Client: This site on the head decoration protein mixes exposed aromatic and aliphatic side chains with charged ones. How does an 83-residue helical minibinder cover the greasy parts while accommodating the charges?

Target: MTSITETNNLGDLLKYEASSLYSREQITVAKGQNLKLGTVVGCDKDDVIKVINPTATDGTQTAIGVITSDVNATENTKAVIITRIAMLADHAVVWPGNITEEQKAAAIKQLEGRGIIIRKGV

Starting binder: SEDDVREYAMVAFEQRLEEFEQRFGDEKDEKKKARLLQKFGRKKVRQEIRKLRGAGVPEEDVQEIARLMRLFFRVIANFDASQ

Predicted complex (target, then binder):
């Protein structure tokens, strides 16, 4: 029996959005990615997304949104991201384990430039 | 607080976007729709600023709400224009 504590849900992450037509976008997750709901993502020059990598130079260093579902991409896999005008719960946003506070702050500003606001309230 | 100001801006914007979609949602010319949204957005932000000042909201908060609403309108207008 699968434990329900292993699964986050979108309601814990997404507190407000303007409209799913404007806030969400279908995009391709790169083969080899294993993303949890709420993972901050960037997009490379081939228009595929990967977990944010702040030290990269291929485009994935820039936050463009967060993934709305768990994705285990054994192949290039379509998924939905929140990429515009939304309010997200801080505790439900998933960051790479080794991200520094400075790198996280930069990504948060990048998300704010898309109208994605991360709040600390529950 | 800062979170309260940002939530206000988001909620206020959402209400205006819903109003815009009710009035102009059927517009099929996406560049025209983007222009209509920018004009609508400028008008609604000015109205919101006047409302907040009249209610005695600190100017710092008025300006942050206005900044966020302008950003949100710009993001949507750019998306519409790209379709």
């Amino acid at each position: 029996m699968t434990s329900i504590t292993e699964t986050n849900n979108l309601g814990d992450l997404l507190k407000y959005e303007a409209s799913s037509l404007y806030s969400r976008e279908q995009i391709t997750v790169a083969k080899g990615q294993n993303l949890k709901l709420g993972t901050v993502v960037g997009c490379d020059k081939d228009d595929v997304i990967k977990v944010i990598n702040p030290t990269a130079t291929d485009g994935t260093q820039t936050a463009i949104g967060v993934i709305t579902s768990d994705v285990n991409a054994t192949e290039n896999t379509k998924a939905v991201i929140i990429t515009r005008i939304a309010m997200l719960a801080d505790h439900a946003v998933v960051w790479p384990g080794n991200i520094t506070e400075e790198q996280k702050a930069a990504a948060i500003k990048q998300l704010e430039g898309r109208g994605i606001i991360i709040r600390k309230g529950v | 607080s800062e979170d309260d100001v940002r939530e206000y801006a988001m909620v206020a914007f959402e209400q205006r976007l819903e109003e815009f979609e009710q009035r102009f949602g059927d517009e099929k010319d996406e560049k025209k729709k983007a222009r209509l949204l920018q004009k609508f957005g400028r008008k609604k932000v000015r109205q919101e600023i006047r409302k907040l000042r009249g209610a005695g909201v600190p100017e710092e908060d008025v300006q942050e709400i206005a900044r966020l609403m302008r950003l949100f309108f710009r993001v949507i207008a750019n998306f519409d224009a790209s379709q």

Consultant: We can compare designs, each against the current lead, meaning the best so far. Every structure and outcome here is computed, and none reflects a measured affinity.

Client: Does F72I make the starting design a weaker binder?

Consultant: Yes, far weaker in the prediction. On binder helix 3, F72 spans the target's I85, G115 and I117. Isoleucine reaches only I85, and binder F13 also loses its contacts. We keep phenylalanine.

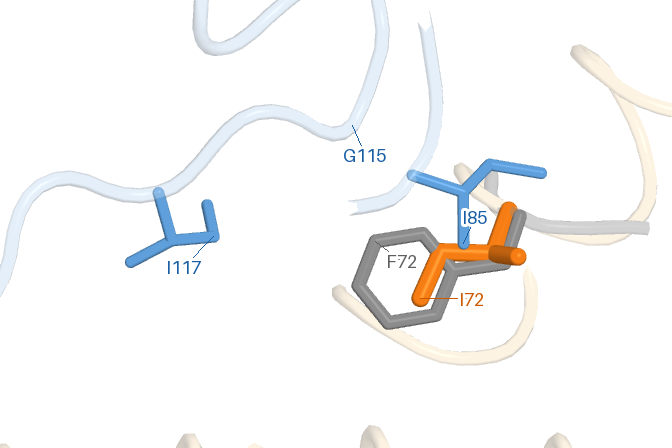
F72I beside target I85, G115 and I117, with the old side chain gray, the new one orange and target residues blue. The close-ups each come from a single predicted structure, whose polar contacts are dashed; the text counts only contacts that most of the models share.

Client: Does R6M/F72V enhance binding?

Consultant: No, it sharply reduces predicted binding. In the current lead, R6 on binder helix 1 forms a salt bridge with target E112 and lies against I117. The double mutant cannot be placed reliably, so its contacts cannot apportion the blame.

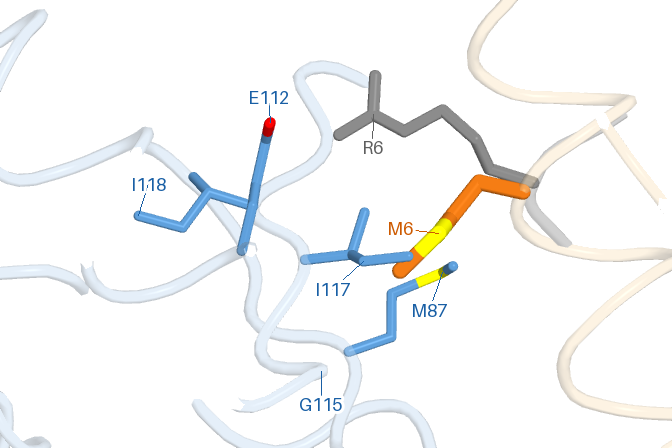
R6M from R6M/F72V, laid onto the earlier pose near target E112 and I117.

Client: What does V75W do to affinity?

Consultant: It lowers the computed affinity. On helix 3, tryptophan keeps valine's contacts with target R84, I85 and R114 and adds a hydrogen bond to the G113 backbone. Binder F13 loses target A18, though, so the bulk may shift the fit.

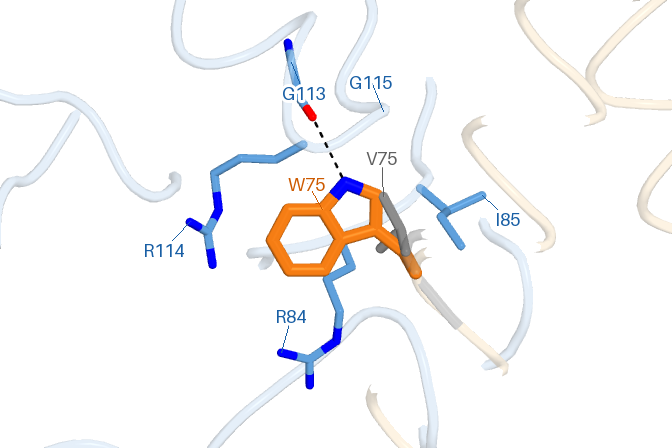
V75W with target R84, I85, G113 and R114.

Client: Does R6M alone weaken binding?

Consultant: Yes, it is predicted to. Methionine still touches target I117 but cannot form the salt bridge to E112, which suggests that the charge is useful.

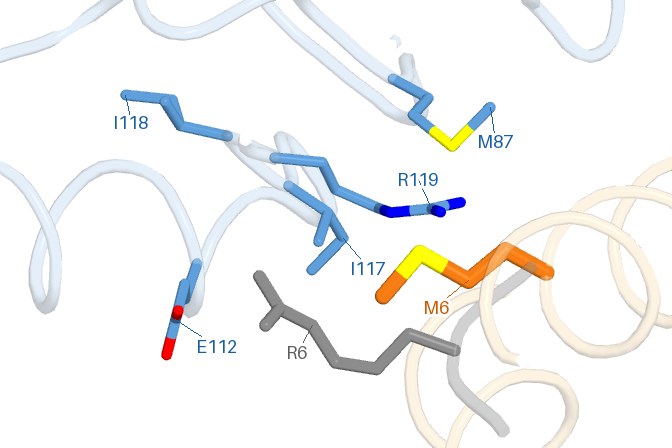
R6M near target E112 and I117.

Client: Does E7K improve binding?

Consultant: No, modelled binding drops. E7 on binder helix 1 pairs with target R119 and rests against M87. Lysine only grazes M87 and is probably repelled by R119. The bridge from binder R6 to target E112 disappears too.

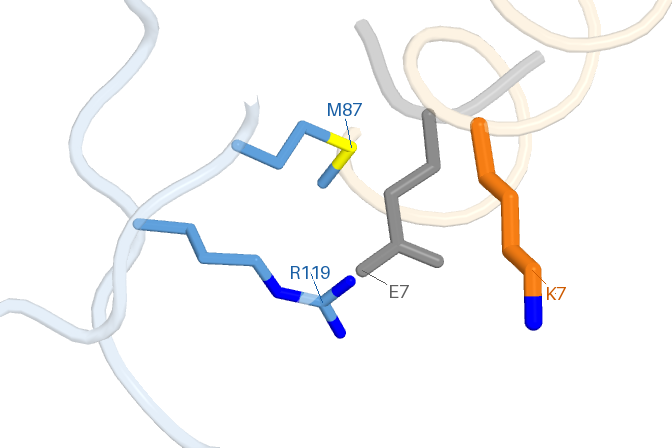
E7K with target M87 and R119.

Client: How does F72D affect affinity?

Consultant: Predicted affinity falls steeply, and no dependable bound arrangement emerges. A short, charged side chain is presumably a poor substitute for a ring lying across two target isoleucines.

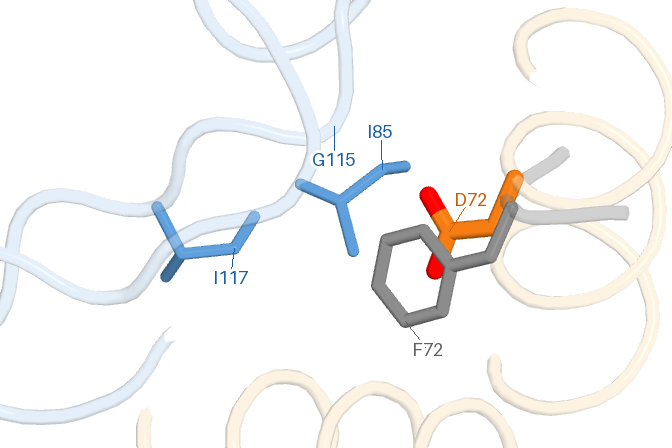
F72D with target I85, G115 and I117.

Client: Does R6Y give a weaker binder?

Consultant: Yes, weaker as modelled. Tyrosine touches target A86, M87 and I117 and hydrogen-bonds to the backbone of A86 and G115. Like methionine, however, it gives up the E112 salt bridge, and the new contacts apparently do not compensate.

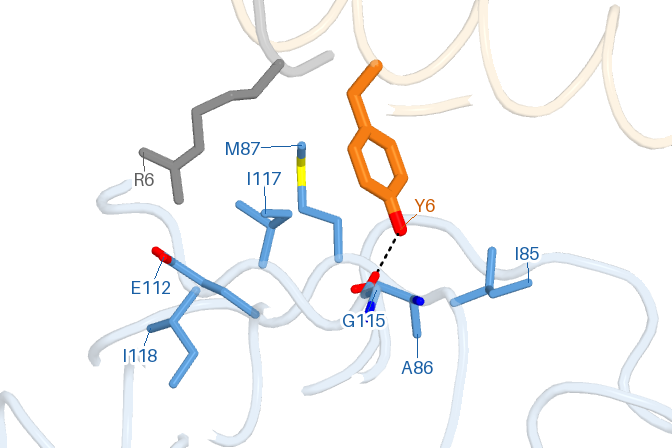
R6Y among target A86, M87, E112, G115 and I117.

Client: Does L71H enhance binding?

Consultant: No, predicted binding is essentially unaltered. This helix 3 leucine only brushes target E112, G113 and G115. Histidine settles against G113 and hydrogen-bonds to the E112 backbone without evident benefit. The starting design remains the current lead.

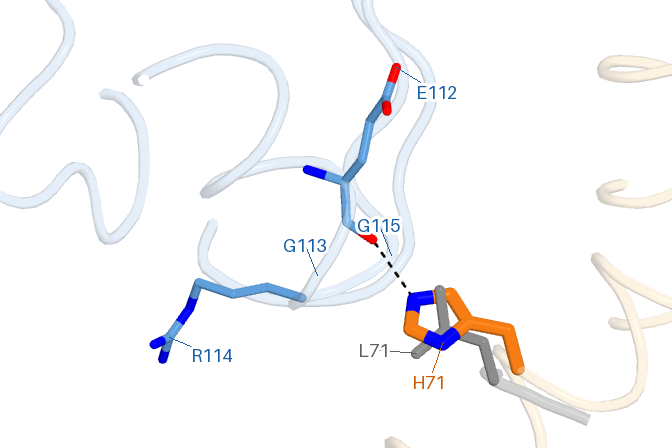
L71H beside target E112, G113 and G115.

Client: What does D80I do to affinity?

Consultant: It raises the predicted affinity. On helix 3, aspartate's hydrogen bond to target Y22 gives way to nonpolar packing, and binder E14 gains contact with target A18. Covering the tyrosine ring seems worth more than that hydrogen bond. D80I is carried forward.

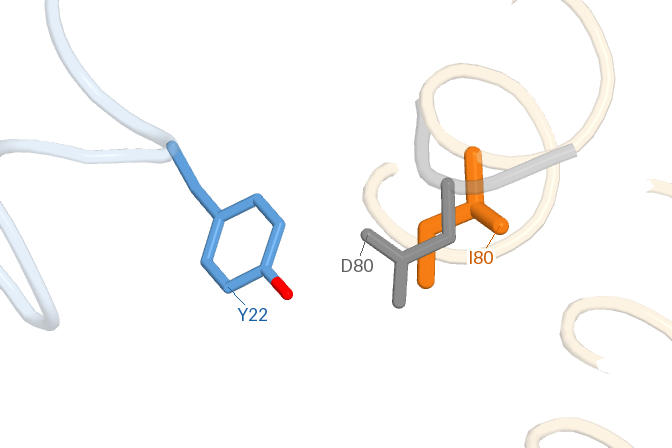
D80I beside target Y22.

Client: Does V11K/L71Y weaken this new lead?

Consultant: Yes, greatly, in the prediction. Lysine on helix 1 still touches target Y16, while tyrosine keeps the contact with target G113 and adds a backbone hydrogen bond. Binder D3 loses its bond to target K120, and binder L68 leaves target I117. Either mutation could be responsible, and neither is kept.

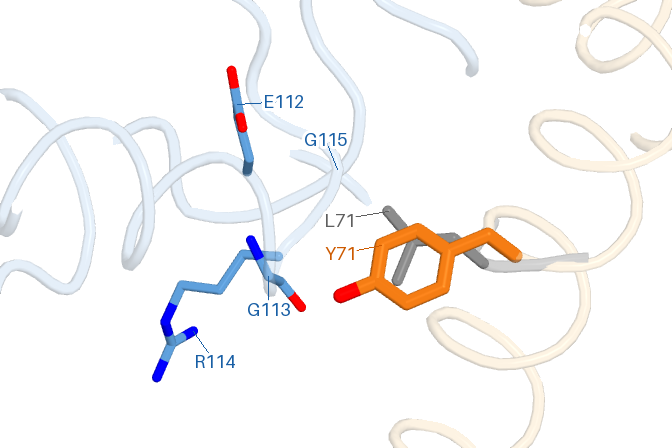
L71Y from V11K/L71Y, near target E112, G113 and R114.

Client: Does V11M strengthen binding?

Consultant: No, computed binding stays about level. Methionine offers target Y16 a nonpolar contact, as valine does, although binder L68 loses target I117. Valine stays.

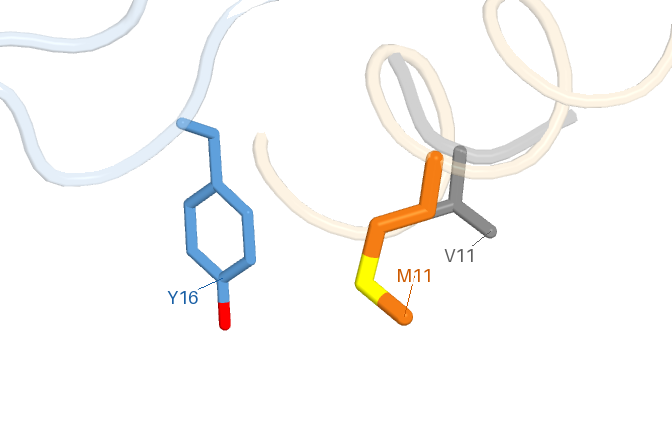
V11M beside target Y16.

Client: What happens to affinity with F72S?

Consultant: It is predicted to fall. Serine retains target I85 but loses G115 and I117, again suggesting that the ring's reach matters. The contacts do not explain why the penalty is milder than isoleucine's, though the two start from different leads.

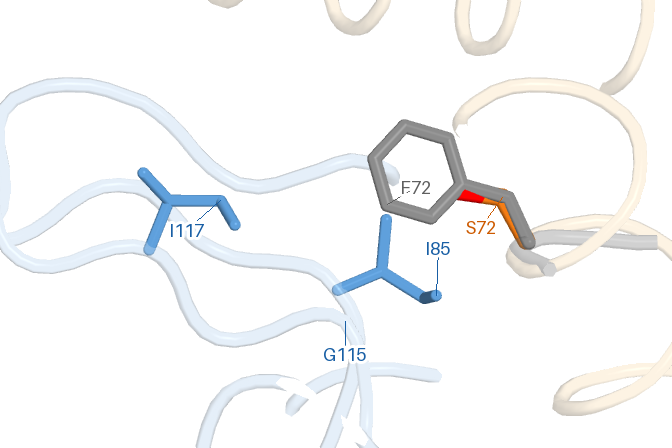
F72S with target I85, G115 and I117.

Client: Does D3L weaken binding?

Consultant: No, expected binding is about unchanged. Early in binder helix 1, D3 pairs with target R119 and hydrogen-bonds to the backbone of K120 and G121. Leucine makes no lasting contact, but binder D4 takes over the salt bridge, perhaps compensating. The current lead stands.

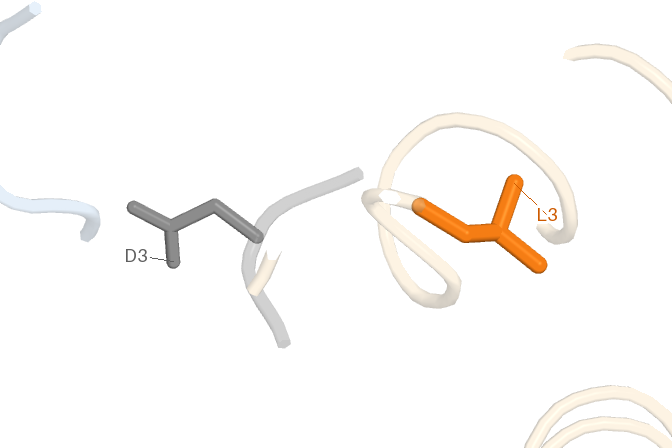
D3L, with the old binder laid onto the new pose and no target residue near enough to draw.

Client: Does F72W/V75M enhance binding?

Consultant: No, it leaves predicted binding much the same. Tryptophan spans target I85, G115 and I117 as phenylalanine does, while methionine keeps target I85 and R114 but loses R84. Another aromatic seems acceptable at binder position 72, at least in this pairing. Neither mutation is adopted.

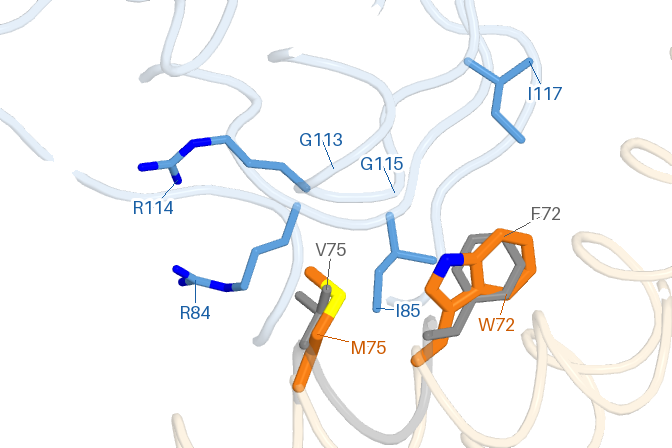
F72W/V75M with target R84, I85, R114, G115 and I117.

Client: What does Q38R/L68Y do to affinity?

Consultant: It raises the modelled affinity. Binder position 38, on helix 2, has no persistent target contact before or after. On helix 3, tyrosine replaces leucine against target I117. Binder E14 gains a hydrogen bond to target Y16, while binder M10 loses target M87. The ring may cover I117 better, but neither mutation is isolated, so the credit stays with the pair. Both join the current lead.

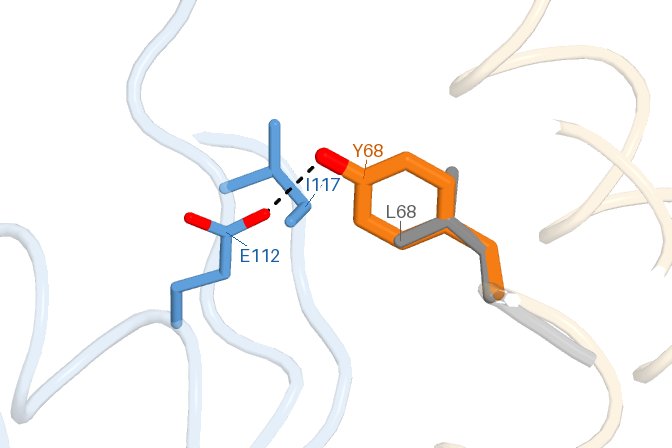
L68Y from Q38R/L68Y, beside target E112 and I117.

Client: Does Y68F/I76F make a weaker binder?

Consultant: Yes, a much weaker one by prediction. Binder F68 touches target E112 and I117, and binder F76, also on helix 3, keeps isoleucine's partners, target Y22 and I85. Yet binder E21 and I80 both stop packing against Y22. Crowding there is plausible, but the missing hydroxyl at 68 could also matter. Both are set aside.

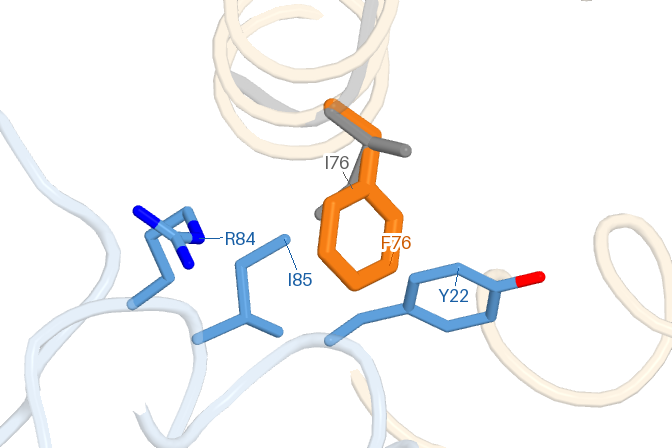
I76F from Y68F/I76F, with target Y22, R84 and I85.

Client: Does M10F improve binding?

Consultant: No, it reduces computed binding. On helix 1, methionine sits against target Y16, I85 and A86. Phenylalanine adds target E17 and M87, but binder E14 loses its hold on target Y16 and A18. A flexible chain may fit here with less disturbance than a rigid ring, and methionine stays.

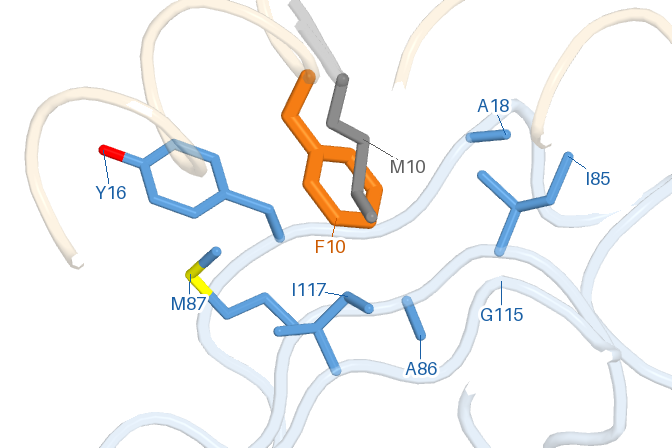
M10F among target Y16, I85, A86 and M87.

Client: How does E14L change affinity?

Consultant: Predicted affinity rises. This helix 1 glutamate touches target Y16 and A18 and hydrogen-bonds to Y16. Leucine keeps both packing contacts and adds target E17, while binder E7 now supplies a hydrogen bond to Y16. Leucine probably covers this patch without the cost of partly burying a charge. The mutation is kept.

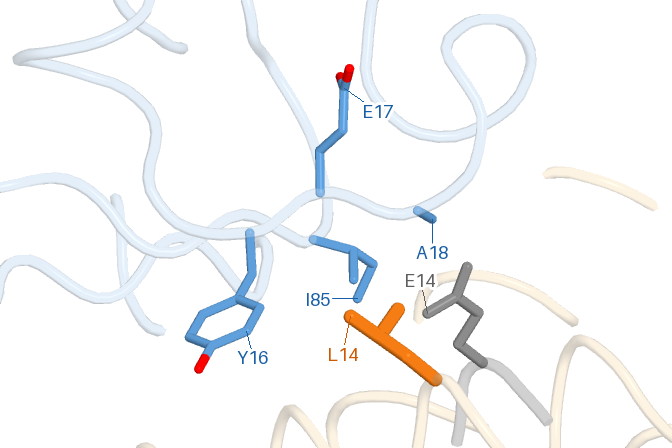
E14L with target Y16, E17 and A18.

Client: Which design comes out best overall?

Consultant: The one carrying E14L/Q38R/L68Y/D80I. It is predicted to bind far better than the start, and its interface is modelled with confidence.

Its sequence: SEDDVREYAMVAFLQRLEEFEQRFGDEKDEKKKARLLRKFGRKKVRQEIRKLRGAGVPEEDVQEIARYMRLFFRVIANFIASQ

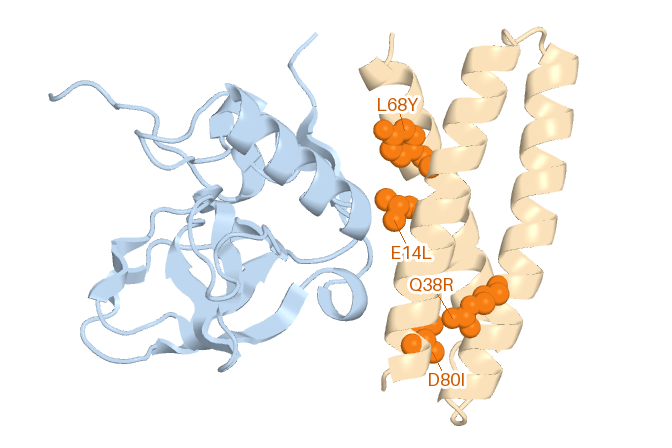
The final complex, with the target pale blue, the binder pale orange and the E14L/Q38R/L68Y/D80I side chains as orange spheres.

Client: So what does this target want from a binder?

Consultant: The predictions favor a nonpolar face formed by helices 1 and 3. At its center, binder position 72 needs a large aromatic that spans target I85, G115 and I117, and binder position 10 prefers methionine to phenylalanine. Aliphatic side chains do better than acids at binder positions 14 and 80, beside target Y16 and Y22 respectively.

Around that face, they favor binder E7 opposite target R119, and arginine at binder position 6, although in the final model it bonds to the target's I118 backbone instead of E112. Binder Y68 and R38 are supported only as a pair. Binder positions 3, 11 and 71 each tolerate a single substitution without gain.

The predictions argue against shrinking binder position 72, reversing the charge at 7 or putting tryptophan at 75, and against the combinations V11K/L71Y and Y68F/I76F. Added contacts alone are a poor guide, since several designs gain them and still rank lower.